# Fitting a minibinder to a ribonuclease P protein

This site on the ribonuclease P protein component of a Deltaproteobacteria bacterium mixes exposed hydrophobic side chains with many lysines and arginines. The chemical problem is to cover a water-shy surface while accommodating charges that are costly to pull out of water.

Target sequence: MASHDGLKCRKTLGKRERIHLERDFRRIFREGKRVHTAFFTVVLCPNSLGFRRVAVVVPKKVGKAVKRNRIKRLIREFFRLNKCRLKPSTDYIFVGHRGAEGLGYRQLEEILGVLFER

Starting 68-residue minibinder: DEKLEEVKEEFLEKIEEEYDEEEVKKAKKFFNERLDTAKELLKSGMSVEVIVEFLETMFNAILDEQDQ

Predicted complex (target, then binder):
């Protein structure tokens, strides 16, 4: 049960928590660090906003639209449910690769769990 | 300069490998619109590889649009 609405630990994903500006992508790729996993590359870059933000990109070469949209939903679900376990005040760009289309949520969570702080 | 041409060639090569002709046309337009950006990133010391990674990612993000 979430006890403090002001703690920004709600398991939601609002519009302000999404990265959409090209200049933000540019900064994140220029200054960010990469975490390479079996089926994803995650680029992380500190921000000054006081909350985490996310972008999810699954290139067309990974598969058909239905498959790519499913992967994107799973990654957004991971972020939404687990953001309080991730590094705070940080921008995350998730890039999906070939093979990700075969993952279920639990497998994806295990793979992306390398991002958890503790 | 020569590195800018390398960025263009590597970016388009990645797109041409697995995208259809219509999307390759879009990628060429996308790159042309960002020549100044690519030059600035090269000047800032970004490698060709990282710039291509950024451009490919941004292009795919634009193609996907907002899918919520």
């Amino acid at each position: 049960m979430a006890s403090h609405d002001g703690l920004k630990c709600r398991k939601t994903l609002g519009k302000r928590e999404r990265i959409h500006l090209e200049r933000d992508f540019r900064r994140i790729f220029r200054e960010g660090k990469r975490v390479h996993t079996a089926f994803f590359t995650v680029v992380l870059c500190p921000n000054s906003l006081g909350f985490r933000r996310v972008a999810v990109v699954v290139p067309k070469k990974v598969g058909k639209a239905v498959k790519r949209n499913r992967i994107k939903r799973l990654i957004r679900e991971f972020f939404r449910l687990n953001k309080c376990r991730l590094k705070p005040s940080t921008d995350y760009i998730f890039v999906g690769h070939r093979g990700a289309e075969g993952l279920g949520y639990r497998q994806l969570e295990e793979i992306l769990g390398v991002l958890f702080e503790r | 300069d020569e590195k800018l041409e390398e960025v263009k060639e590597e970016f388009l090569e990645k797109i041409e490998e697995e995208y259809d002709e219509e999307e390759v046309k879009k990628a060429k337009k996308f790159f042309n619109e960002r020549l100044d950006t690519a030059k600035e990133l090269l000047k800032s010391g970004m490698s060709v590889e990282v710039i291509v990674e950024f451009l490919e990612t941004m292009f795919n993000a634009i193609l996907d649009e907002q899918d919520q």

Every structure and outcome here is computed, and nothing is measured. Each step mutates the incumbent, the best design so far. Target residues are labelled as such; all others belong to the binder.

Step 1. Judged against the starting design, E23Q with Q68R gives weaker predicted binding. Q23 gives up the salt bridge from helix 2 to target K60, and R68 finds no lasting partner. D67 picks up that lysine, apparently without making good the loss.

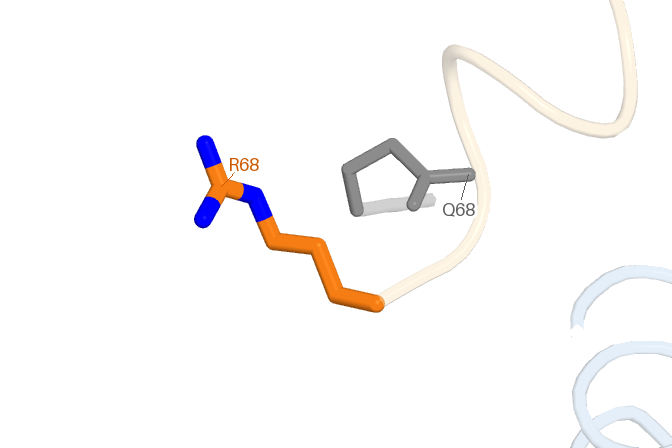
Q68R, with the old side chain gray and the new orange; target residues, blue in other close-ups, are too distant to appear. Only one of the repeated predictions is pictured each time, with dashes for its possible hydrogen bonds; the description keeps to bonds found in a majority of the models.

Step 2. With E23D and F54A, the binder is predicted to fall far short of the incumbent. F54, on helix 3, lies against target E22, F25, R26 and F29, whereas alanine reaches only target F29. D23 loses target K60 and the pose shifts, so either shortening could be responsible.

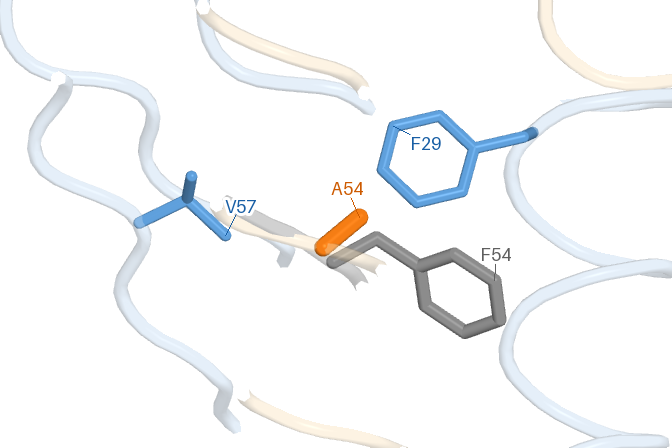
F54A with target F29 and V57.

Step 3. Next come L41M and F54Y, and predicted affinity improves. M41, on helix 2, rests against target R26 as leucine does. Y54 keeps its ring against target F25, R26 and F29 and adds a hydrogen bond to target E22, a plausible source of the gain. This pair enters the incumbent.

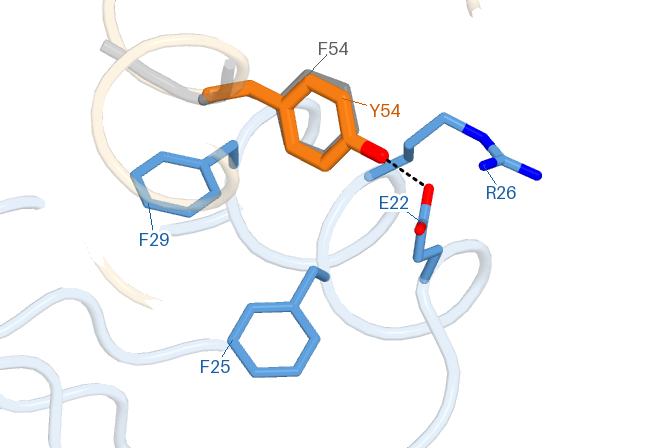
F54Y with target E22, F25, R26 and F29.

Step 4. The N60S, L63I form grips the target about as tightly in the model. On helix 3, serine only grazes target P59, where asparagine sits snugly, while I63 begins to brush target K60. The incumbent stays.

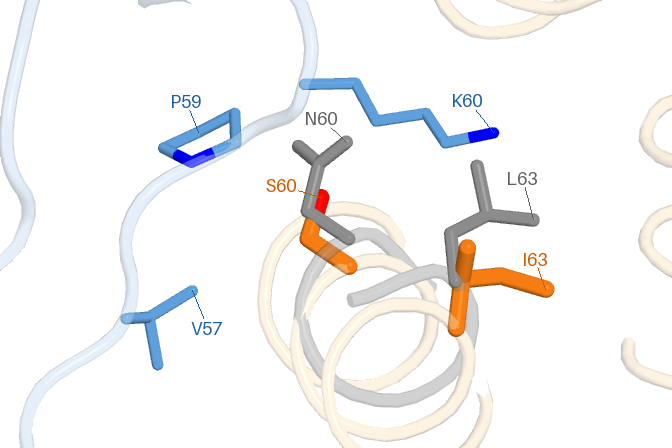
N60S and L63I with target V57, P59 and K60.

Step 5. For S44V, M46G and A61G, the computed verdict is a greatly impaired binder. No reliable pose emerges. The glycines remove side chains that meet target R30 and V57, respectively, and G61 may also destabilize helix 3.

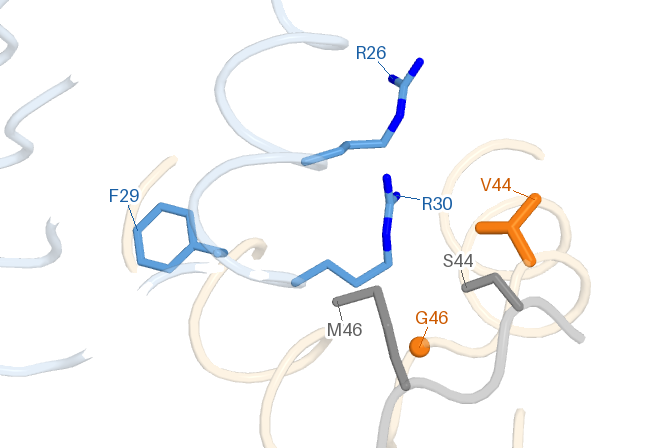
M46G and S44V with target R26, F29 and R30.

Step 6. The predicted grip of the M46E, N60Y variant loosens sharply. Loop residue 46 still lies against target R30, and Y60 covers target V57 as well as P59. These contacts do not explain the drop.

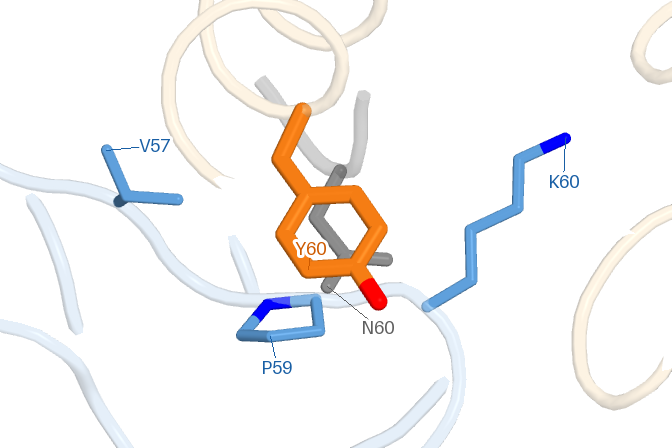
N60Y with target V57, P59 and K60.

Step 7. Compared with the incumbent, E56S with A61E greatly diminishes predicted binding. The binder cannot be placed with confidence. E56 only skims target K61 in the incumbent, while A61 sits against target V57, a nonpolar spot where a carboxylate is probably costly.

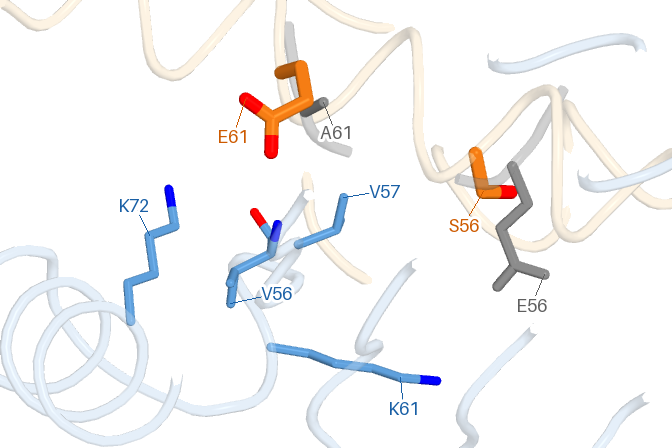
A61E and E56S with target V56, V57, K61 and K72.

Step 8. Carrying E18K, V50I and L63V, the binder underperforms the incumbent by a wide computed margin. On helix 1, K18 replaces a salt bridge to target R98 with a likely repulsion. I50 retains target F29 and V63 gains target K60, leaving the charge reversal as the main suspect.

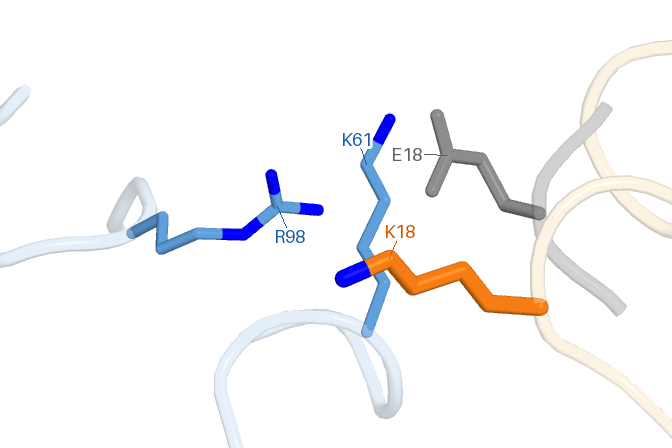
E18K with target K61 and R98.

Step 9. The mutations are E23P, M58A and L63F, and expected affinity worsens severely. No dependable pose results. Proline removes the acid that pairs with target K60 and may distort helix 2, while alanine strips away the side chain contacting target E22 and F25. L63 has no stable contact to lose.

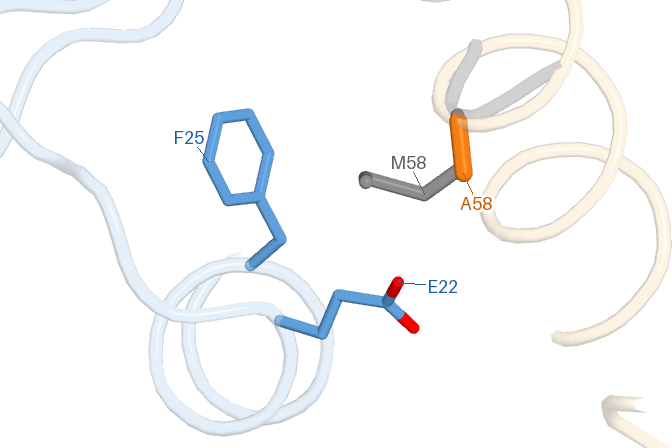
M58A with target E22 and F25.

Step 10. The R34E, E56I form is predicted to hold the target far less tightly. Binder R34, on helix 2, pairs with target E22, so the reversal puts two acids together, presumably at a cost. Y54 also loses its hydrogen bond to that glutamate, and position 56 its faint contact with target K61.

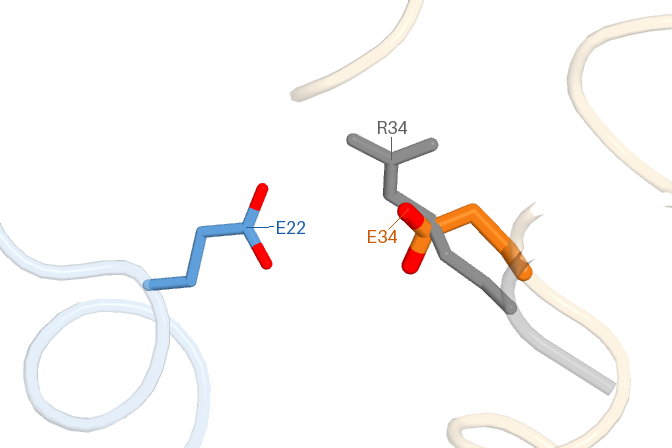
R34E with target E22.

Step 11. The modelled verdict on E18D with V50D is an improved binder. D18 preserves the contact with target K61 and the salt bridge to target R98. D50, on helix 3, leaves target F29 and just reaches target R34, whose positive charge may suit it. Elsewhere, N60 gains a hydrogen bond to the backbone of target K60, and S44 settles against target R30. Both mutations are carried forward.

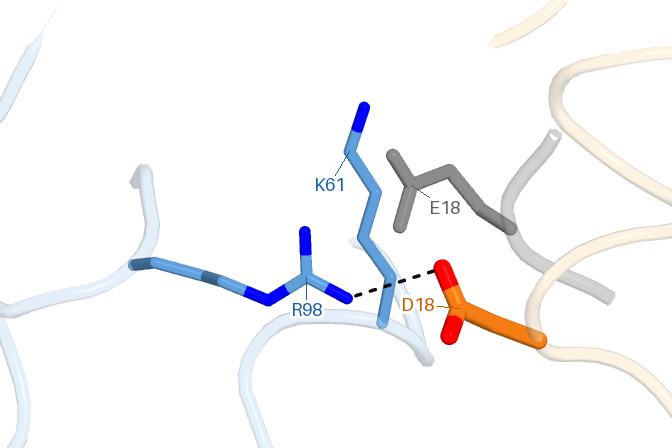
E18D with target K61 and R98.

Step 12. With K14L, M46Q and E56D, the computed grip slackens greatly. L14, on helix 1, removes a like charge near target K61, and D56 keeps the salt bridge to that lysine. However, Q46 only grazes target R30, while M41 and S44 lose their packing against target R26 and R30, which may outweigh any relief.

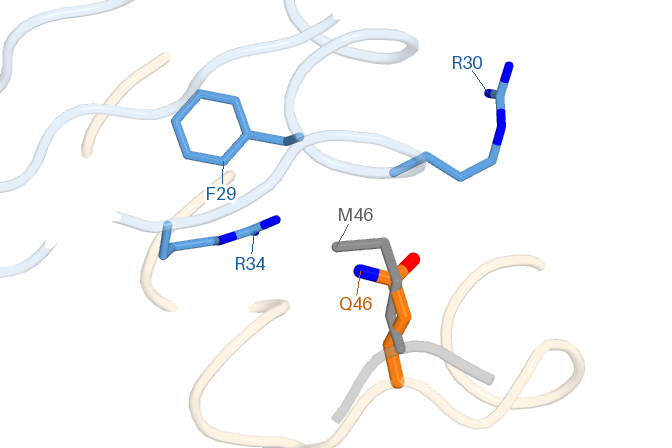
M46Q with target F29, R30 and R34.

Step 13. Set against the incumbent, K14Q with R34Y confers much weaker predicted binding. Q14 also removes the like charge near target K61. Y34 trades the salt bridge to target E22 for packing and a hydrogen bond, while Y54 loses its own bond there. A neutral donor seems a poor substitute for arginine.

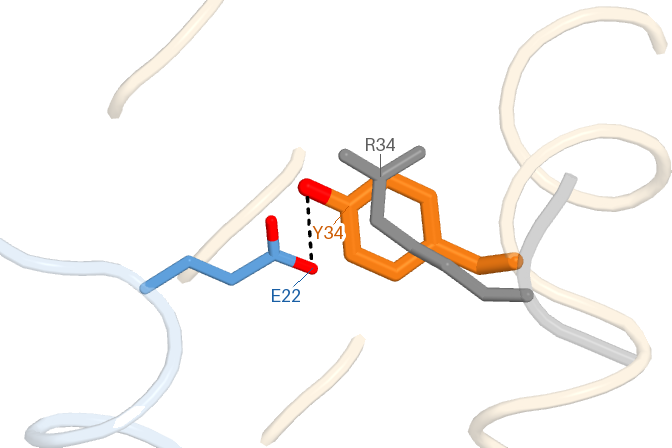
R34Y with target E22.

Step 14. Given T37I and E56A, the binder trails the incumbent badly in the prediction. Position 37, on helix 2, contacts target R26 either way. Alanine abolishes the salt bridge to target K61, and N60 loses its bond to the target backbone, suggesting that the damage lies along this target loop.

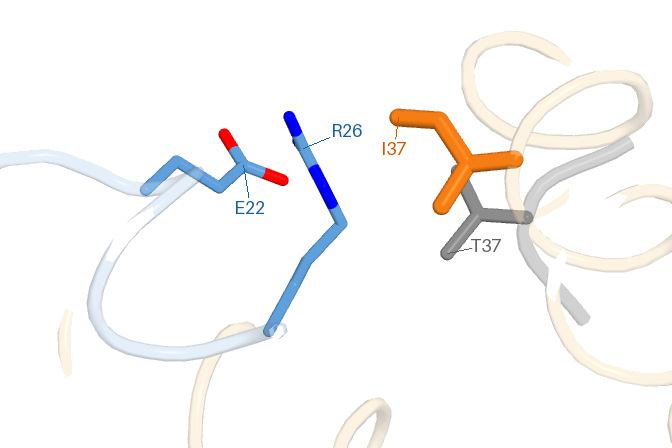
T37I with target E22 and R26.

Step 15. Y54I, M58R and A61I go in together, and predicted affinity falls steeply. The pose is too uncertain to read. All three original residues lie near target F25, so removing a ring and introducing a charge may spoil the hydrophobic fit.

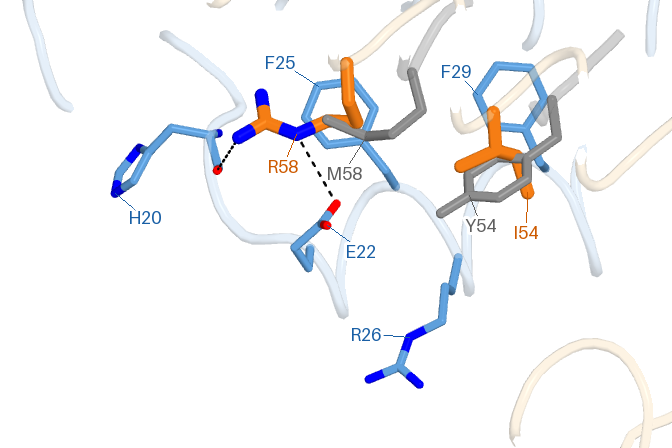
Y54I and M58R with target H20, E22, F25, R26 and F29.

Step 16. The M58I, N60Q, A61F form is expected to grip more tightly. Where alanine scarcely reaches target F25 and V57, F61 presses against both and against target H20. I58 retains target E22 and F25, and Q60 adds target V57 while keeping the backbone hydrogen bond. Fuller packing plausibly outweighs the loss of the bond from Y54 to target E22. All three join the incumbent.

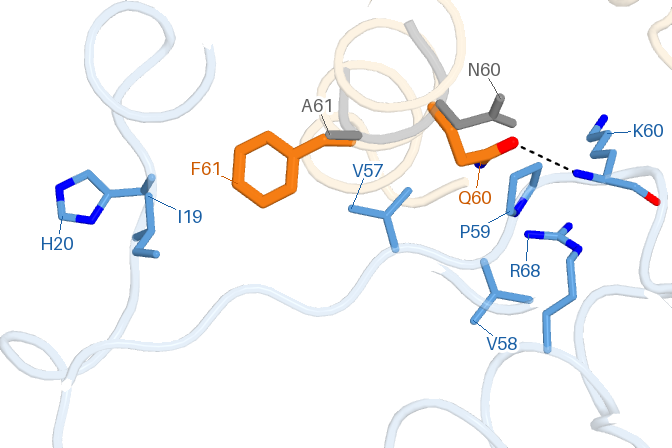
N60Q and A61F with target I19, H20, V57, V58, P59, K60 and R68.

Step 17. For R34E with E56D, the prediction is a severely impaired binder. E34 switches its salt bridge from target E22 to target R26, against which T37 and M41 no longer pack. The shorter D56 loses target K61, and Y19 its hydrogen bond to the backbone of target K60. The new ion pair apparently cannot repay these losses.

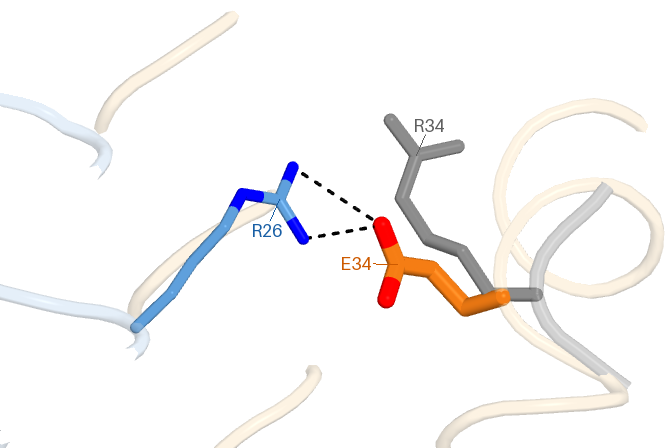
R34E with target R26.

Step 18. The modelled grip of the E9S, M41L variant neither tightens nor loosens appreciably. Position 9, on helix 1, stays clear of the target, and L41 keeps target R26 while adding target R30. Since restoring leucine seems harmless, F54Y is the likelier contributor in step 3. The incumbent stays.

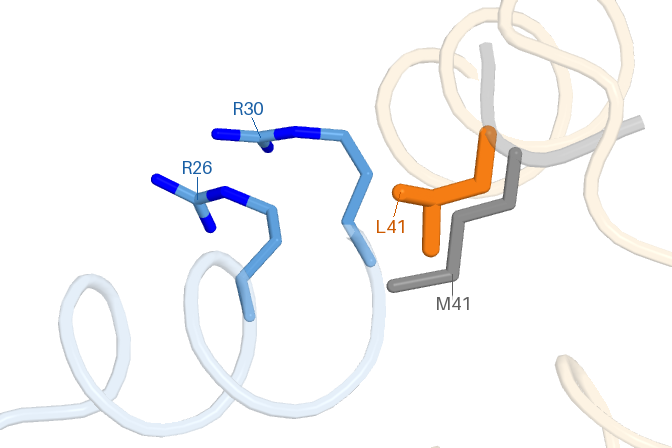
M41L with target R26 and R30.

The best design is that of step 16, carrying E18D, L41M, V50D, F54Y, M58I, N60Q and A61F. It is predicted to bind far better than the starting design, through a confidently modelled interface.

Final sequence: DEKLEEVKEEFLEKIEEDYDEEEVKKAKKFFNERLDTAKEMLKSGMSVEDIVEYLETIFQFILDEQDQ

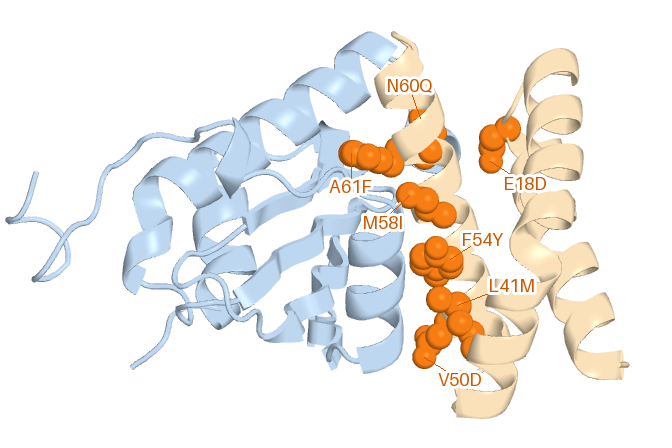
The final complex, with the target pale blue, the binder pale orange and side chains that differ from the start as orange spheres.

The predictions favor a hydrophobic face on helix 3 that covers target F25, F29 and V57: aromatic rings at 54 and 61, methionine or isoleucine at 58, and T57 alongside. Beside it, they favor leucine or methionine at 41 against target R26, methionine at 46 against target R30, and an amide at 60 that reaches the backbone of target K60.

Around that face, they favor matched charges. Acids at 18, 23, 56 and 64 meet target R98, K60, K61 and K72, respectively, and acids at 50 and 53 meet target R34. The binder's own R34 supplies the positive partner for target E22.

Because the mutations come in groups, individual blame remains an inference. The predictions nevertheless argue against reversing the charge at 18 or 34, replacing M46 or E56, cutting 54 or 58 down to alanine, and placing a charge at 58 or 61.